Interviewer: The target is a Hint domain-containing protein from an unclassified Dysgonomonas, possibly just one domain of it.

Target sequence: MTNKALLFIITSFLCINITAQSDNVVSHCLAAGTQIRMWDDTMKDIENIQVGDSIMSFDVETQKYSTSKVKKVYSVMHSRLIRITLANDMQILTTYDHPFLSTNGWKSLDPNRTKSYKRYDDVEQYNIGDNLLYYDIVTTNYSTIKSIDGITTPTKTYSLELEGDGAFIANSFLVGQE

Starting minibinder: SLDEALADFELDEEEERAVARMRARIEKALASLGKSEADLTPEERERVEEMRLAARQWIEENR

Structure prediction before any mutation:
């Protein structure tokens, strides 16, 4: 009875884990502890985001905020990350290839790799001095990249794929989805 | 207003709590800006309206 039910549960988890691992491709990711802005303007750490959660999204073409459901969550360890620091002291710990919205469209530190993913055919490289967009209370604002620092400590990271094509809000940065 | 955006809905308890959270967040945002709604720029007003419609969208998607 309980042993048989436990066996079914274990077997189901093993099957789910195998499927999830086969779908975990190394891609552009954000470090654990990154705060995701939810549909109701509250914050939730990226490691706690679940499929079906409703998060704030931004439509690049219309320049309007909306709500999108999380379609898929990816999790992977990365050994090489960067920390971007803006002039207003906002920070985010990210992979080299993660796309960020700027005053001049999508940018990443490794645009050739970023272009290999869907959605980012026109991505360009950012540099110190470029303006990244961020969500400022109820408006879109921007701040200048002040520094980019390499981090080589292995770090658990996450990617989100949304229903629809919008950007999402991570540590108040407007960032690309998977 | 949020009441106007949701006027055609009969909300359950979970939905009412979600709406109350959004109302509180809008009020907090206005207080942080030091503005009444009448003093908002067009961009700020549009975003506040988008926040109101997000509550409607959430309710529609979770029913």
């Amino acid at each position: 009875m309980t042993n048989k039910a436990l066996l079914f549960i274990i077997t189901s988890f093993l099957c789910i884990n195998i499927t999830a691992q086969s779908d975990n491709v190394v891609s552009h990711c954000l470090a654990a502890g990154t705060q995701i802005r939810m549909w109701d303007d509250t914050m939730k750490d990226i490691e706690n985001i679940q499929v079906g959660d409703s998060i704030m999204s931004f439509d690049v073409e219309t320049q309007k905020y909306s709500t999108s459901k999380v379609k898929k969550v990816y999790s992977v360890m990365h050994s090489r990350l960067i920390r971007i620091t803006l002039a207003n002291d906002m920070q985010i710990l990210t992979t080299y290839d993660h796309p960020f919205l700027s005053t001049n469209g999508w940018k990443s530190l490794d645009p050739n790799r970023t272009k290999s993913y869907k959605r980012y055919d026109d991505v360009e490289q950012y540099n110190i001095g470029d303006n990244l967009l961020y969500y400022d209370i109820v408006t879109t604002n921007y701040s200048t990249i002040k520094s980019i620092d390499g981090i080589t400590t292995p770090t658990k990271t996450y990617s989100l794929e949304l229903e629809g094509d919008g950007a999402f809000i991570a540590n108040s940065f407007l960032v690309g989805q998977e | 207003s949020l009441d106007e955006a949701l006027a055609d809905f009969e909300l359950d308890e979970e939905e009412e709590r979600a709406v109350a959270r959004m109302r509180a967040r809008i009020e907090k945002a206005l207080a942080s800006l030091g503005k009444s709604e009448a003093d908002l720029t067009p961009e700020e007003r549009e975003r506040v309206e988008e926040m109101r419609l997000a509550a409607r969208q959430w309710i529609e998607e979770n029913r």

Every structure and binding effect discussed here is computed, not measured.

Would you expect A54E to help this binder engage the target?

Designer: No, it should hinder engagement. A54, on the binder's helix 3, only grazes target W39 and T67, and with glutamate there the complex can't be modelled confidently. A larger, charged side chain may not fit beside the tryptophan ring, though that is uncertain. We keep the starting design.

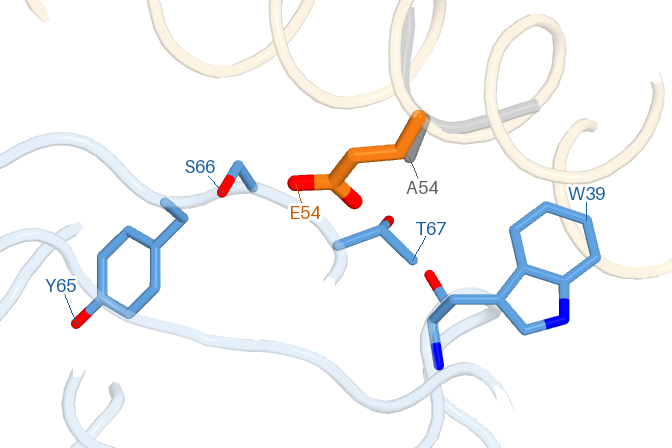
A54E near target W39, Y65, S66 and T67, with the old side chain gray, the new one orange and target residues blue. The close-ups each come from a single predicted structure, whose polar contacts are dashed; only those that persist from model to model count as bonds in the text.

Interviewer: Does Q57R give this binder better affinity than the starting design has?

Designer: Yes, better predicted affinity. On helix 3, Q57 hydrogen-bonds to target S66 and the backbone of T67, and rests against T67. Arginine makes a hydrogen bond to T67 alone, while binder E50 trades its bond to the target's Y65 backbone for packing against S66. Arginine's long reach may suit this polar strand, but the contacts don't clearly explain the gain. This becomes the running best.

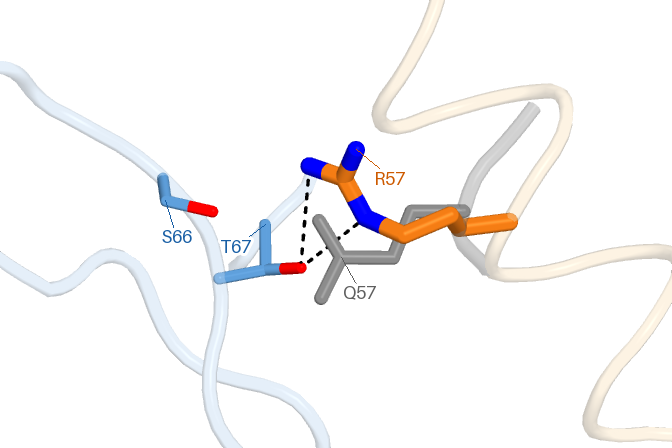
Q57R beside target S66 and T67.

Interviewer: Would the R25M variant outcompete the running best for the target?

Designer: No, it is predicted to lose. R25, on helix 2, lies against target D41 and T42, whereas methionine reaches only D41. It also removes a positive charge from an acidic neighborhood, which probably matters. R25 stays.

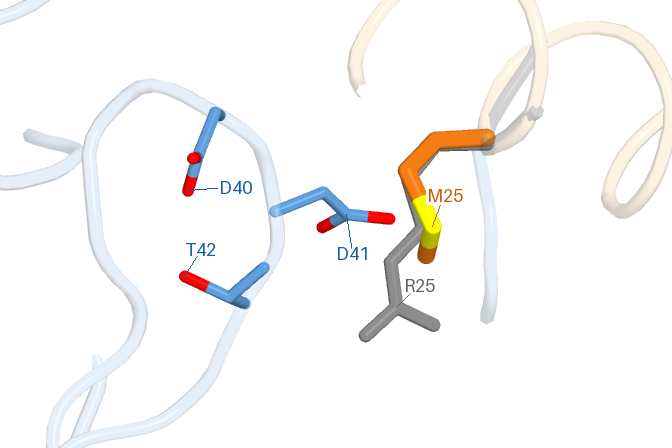
R25M with target D40, D41 and T42.

Interviewer: Does W58F improve binding, or is it a liability?

Designer: It's a predicted liability. Either ring, projecting from helix 3, packs against W39 in a target loop. Phenylalanine is smaller, so I infer that it covers the target's tryptophan less fully. We keep W58.

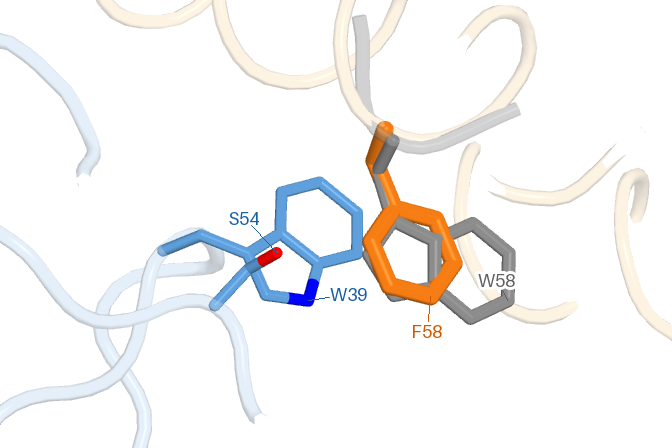
W58F near target W39 and S54.

Interviewer: Tell me if A29F compromises binding.

Designer: No, predicted binding is intact and about level. A29, on helix 2, just brushes target I137 and V138, and phenylalanine settles against V138. Binder R21 and R25 gain contacts around target W39 and D40, but binder M22, S32 and R47 each lose one. The changes may cancel out, and the replacement isn't kept.

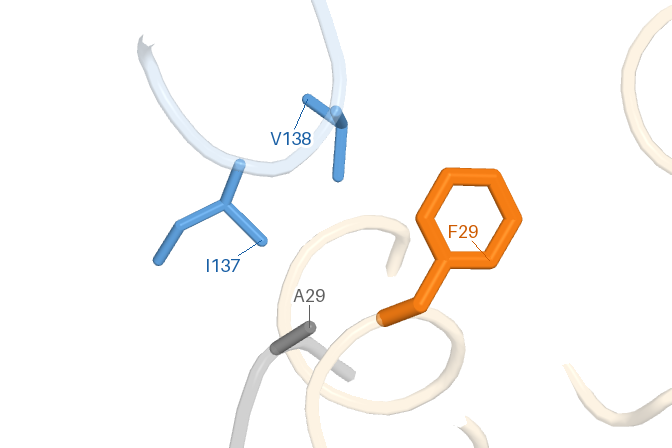
A29F beside target I137 and V138.

Interviewer: Does the R47G variant still hold onto the target as well as before?

Designer: Yes, and even better in the prediction. R47, on helix 3, packs against target M56, Y65 and V138 and hydrogen-bonds to Y135. Glycine gives all that up except a faint touch on V138, so the contacts don't account for the improvement. Perhaps fitting a bulky, charged group among largely hydrophobic residues costs more than it returns. G47 joins R57 in the running best.

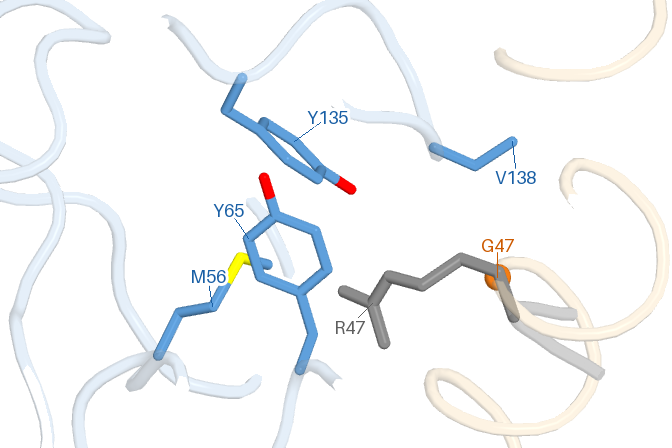
R47G with target M56, Y65, Y135 and V138.

Interviewer: Would you expect E43T to help engagement?

Designer: No, it should hinder it severely. Binder E43, on helix 3, rests on target T139 and hydrogen-bonds to the backbone of T140. The shorter threonine keeps the packing but loses the bond, which may matter in this particular design. E43 stays.

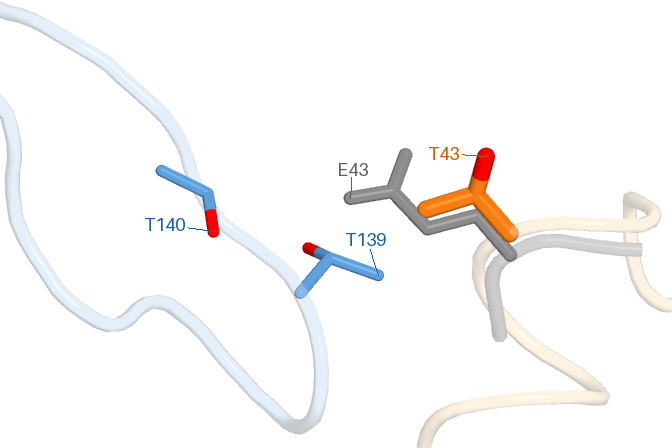
E43T beside target T139 and T140.

Interviewer: Does A29K give better affinity than the running best has?

Designer: Yes, better computed affinity. Where alanine hardly reaches the target from helix 2, lysine packs along target I137 and V138, forms a salt bridge with D41, and hydrogen-bonds to Y135 and the I137 backbone. Its carbon chain suits the hydrophobic loop, and its charged tip finds polar partners. Together these seem to outweigh the nearby positive charge of target R37. The running best now carries A29K/R47G/Q57R.

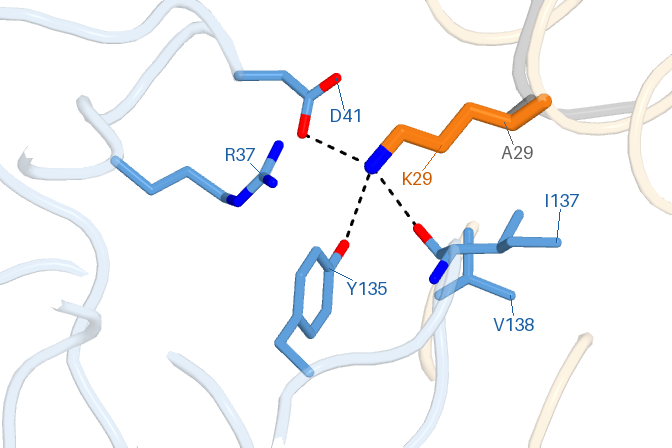
A29K among target R37, D41, Y135, I137 and V138.

Interviewer: On that background, would the E43T variant outcompete the running best?

Designer: Plausibly not; the predictions make them evenly matched. Threonine again keeps the contact with target T139 and loses the bond to the T140 backbone. The only sequence difference from the earlier attempt is binder K29, so its anchoring may make that bond dispensable. A replacement's cost can depend on the rest of the binder. We keep E43.

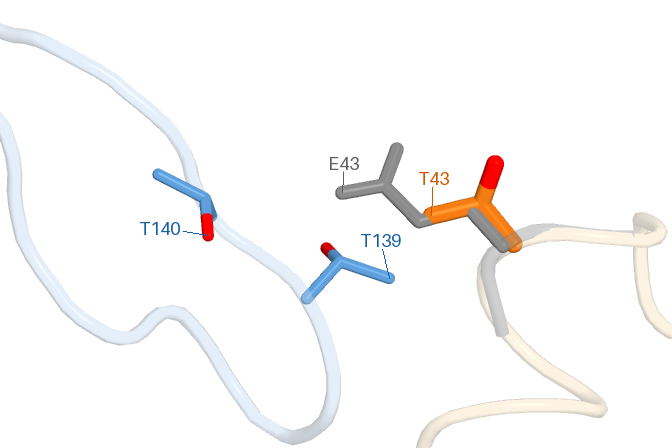
E43T with target T139 and T140.

Interviewer: Does R25Y improve binding, or is it a liability?

Designer: It's predicted to be a serious liability. In the running best, binder R25 sits near target R37 and engages D41 through packing, a salt bridge and a backbone hydrogen bond. With tyrosine, no reliable bound arrangement emerges. Both methionine and tyrosine remove the charge and both fare worse, suggesting that this site favors a positive side chain. R25 remains.

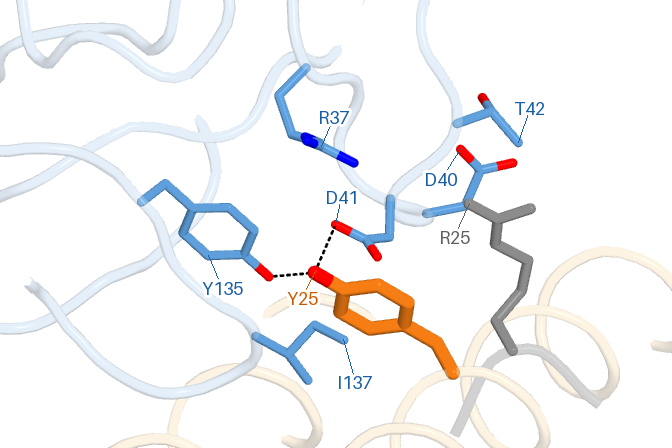
R25Y near target R37, D40, D41, T42, Y135 and I137.

Interviewer: Tell me if E61D compromises binding.

Designer: No, binding should be intact. Near the end of helix 3, glutamate and aspartate both lie against target K69. Shortening the side chain preserves the contact and the negative charge, which probably explains the tie. The running best is unchanged.

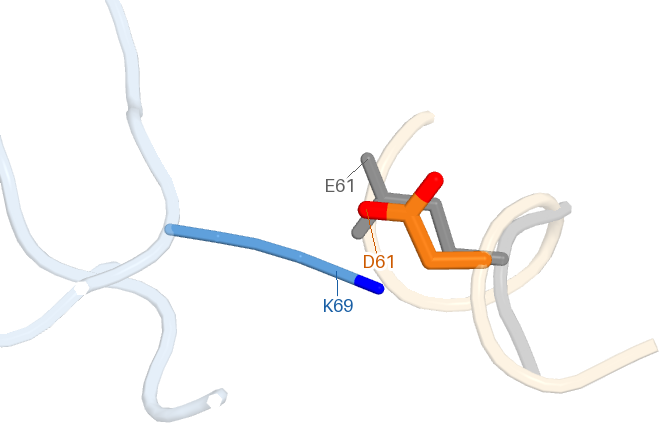
E61D beside target K69.

Interviewer: Does the E43Q variant still hold onto the target as well as before?

Designer: Yes, just as well, as modelled. Glutamine loses the bond to the target's T140 backbone and only skims V138 and T139. With binder K29 present, neither that bond nor the charge at position 43 appears necessary. There's no gain either, so E43 stays.

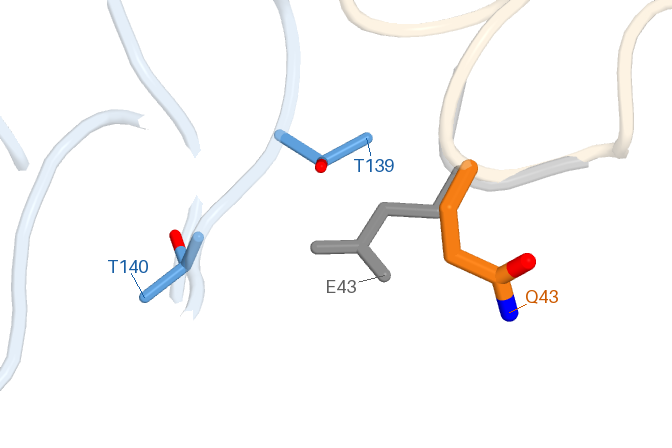
E43Q near target T139 and T140.

Interviewer: Would you expect L33V to help this binder engage the target?

Designer: No, it should hinder engagement greatly. L33, on helix 2, packs against target I137, and the valine variant can't be placed on the target with confidence. Valine is still hydrophobic, but it is shorter and less favorable in a helix, so lost reach or a disturbed helix could be responsible. We keep leucine.

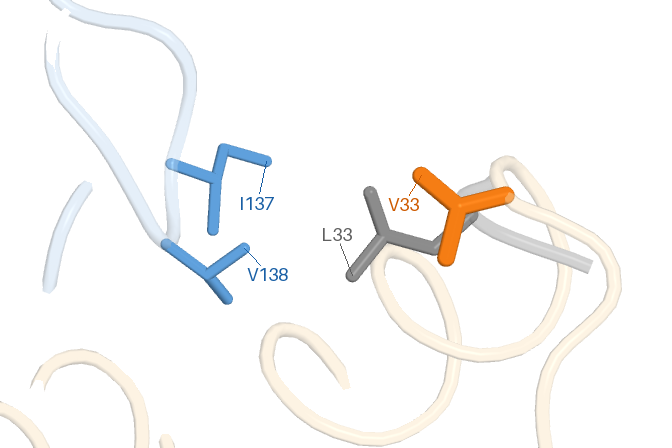
L33V beside target I137 and V138.

Interviewer: Does M22R give better affinity than the running best has?

Designer: No, far poorer predicted affinity. M22, on helix 2, nestles against target W39 and D40. Arginine might seem a natural partner for that aspartate, yet the variant yields no trustworthy model of the complex. My inference is that the spot needs methionine's flexible, nonpolar packing against the tryptophan. M22 stays.

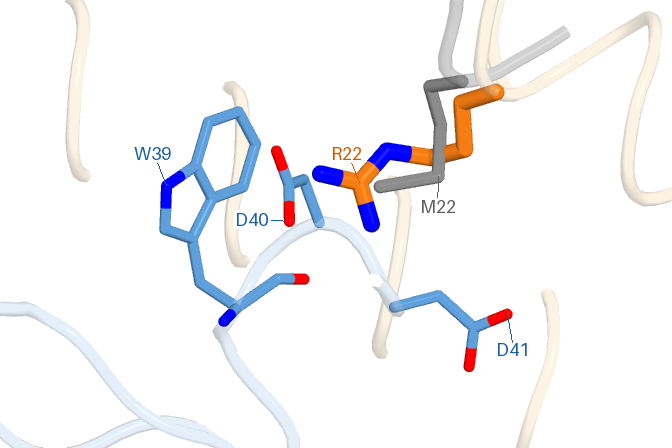
M22R, with the variant laid onto the earlier design's pose, near target W39, D40 and D41.

Interviewer: Would the E61V variant outcompete the running best?

Designer: No, plausibly it would lose, going by the prediction. Valine scarcely meets target K69, and binder R57 loses its hydrogen bond to target T67. Binder R25 moves away from target R37 and gains contacts with T42 and the D40 backbone, apparently without compensating. Since aspartate is tolerated and valine isn't, an acidic residue facing K69 seems useful. We keep E61.

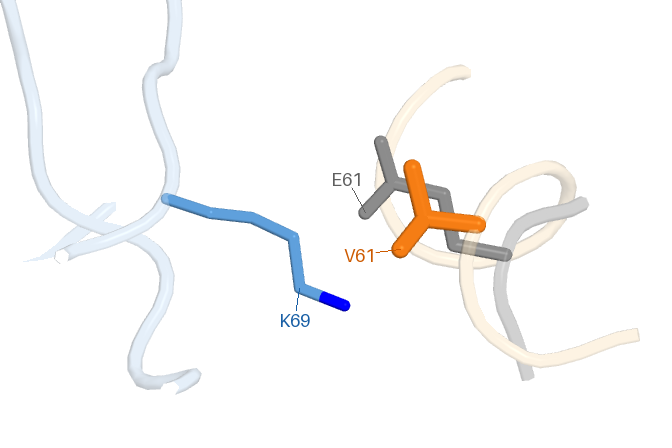
E61V beside target K69.

Interviewer: Does K29R improve binding, or is it a liability?

Designer: It's a large liability in the prediction. Arginine keeps the salt bridge with target D41, the packing on I137 and V138, and the closeness to R37, while binder E46 gains packing against target K64. But the hydrogen bonds to Y135 and the I137 backbone disappear. Arginine's broad, flat tip probably can't sit where lysine's compact one does, so charge alone seems insufficient. K29 stays.

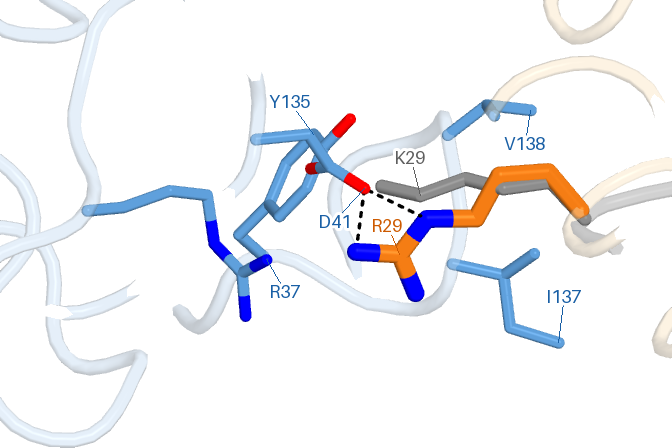
K29R among target R37, D41, Y135, I137 and V138.

Interviewer: Tell me if E43A compromises binding.

Designer: No, computed binding is intact. Alanine makes only glancing contact with target V138 and T139 and has no bond to T140. Like threonine and glutamine on this background, it suggests that binder position 43 now contributes little. The running best stands.

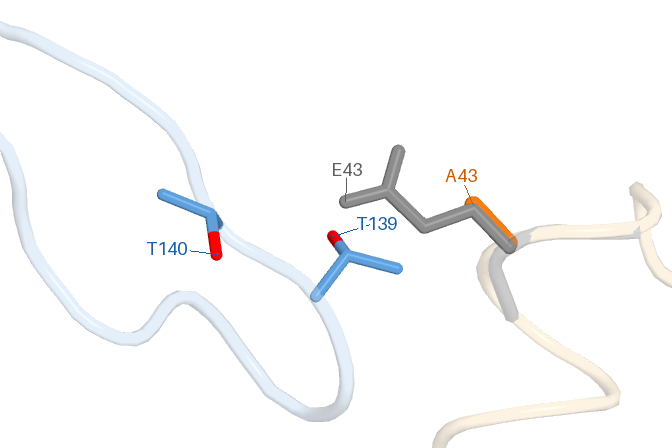
E43A near target T139 and T140.

Interviewer: Does the K29F variant still hold onto the target as well as before?

Designer: No, it is expected to hold on far less well. Phenylalanine packs against target I137 and V138 but loses lysine's salt bridge and hydrogen bonds. Binder R25 also loses its salt bridge with target D41, and binder M22 its contact with D40. A new salt bridge from binder R21 to D40 and a bond from R25 to the target's W39 backbone don't appear to make up for that. Phenylalanine earlier only matches alanine, so lysine's advantage probably comes from its polar tip. It stays.

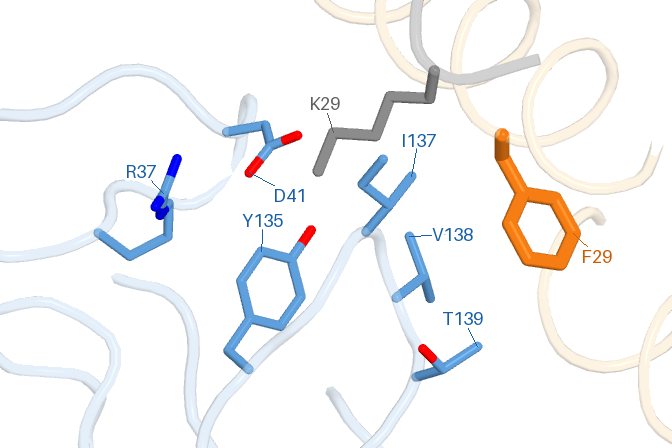
K29F with target R37, D41, Y135, I137, V138 and T139.

Interviewer: Which design comes out best overall?

Designer: The one carrying A29K/R47G/Q57R. It is predicted to bind far better than the starting design, with a confidently modelled interface.

Final sequence: SLDEALADFELDEEEERAVARMRARIEKKLASLGKSEADLTPEEREGVEEMRLAARRWIEENR

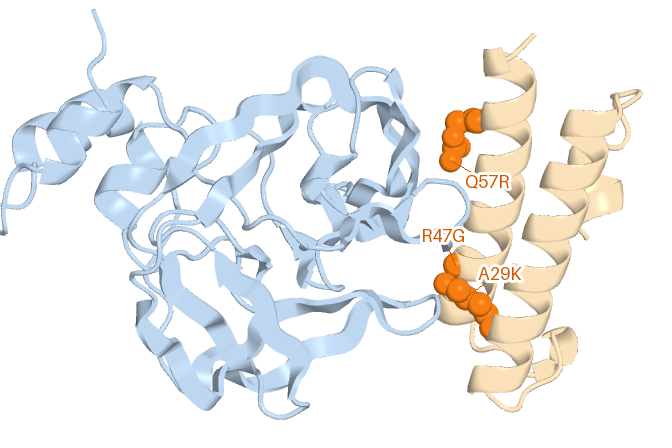
The whole final complex, with the target pale blue, the binder pale orange and the side chains that differ from the start as orange spheres.

Interviewer: What does this target want from a binder?

Designer: The predictions favor two positive side chains from helix 2 meeting target D41: arginine at binder position 25 and, specifically, lysine at 29, which also bonds to target Y135 and the I137 backbone. Around them they favor well-fitted nonpolar packing, with binder M22 and W58 on target W39, and binder L33 on target I137.

Along helix 3, they prefer glycine to arginine at 47, arginine to glutamine at 57 opposite target T67, and an acidic residue at 61 opposite target K69. Position 43 tolerates several side chains once K29 is present, though threonine is costly without it.

They argue against putting charge at binder 22 or 54 beside target W39, removing it at 25 or 61, and shrinking L33 or W58. Even conservative replacements call for care, since lysine to arginine at 29 and leucine to valine at 33 both bring large predicted losses.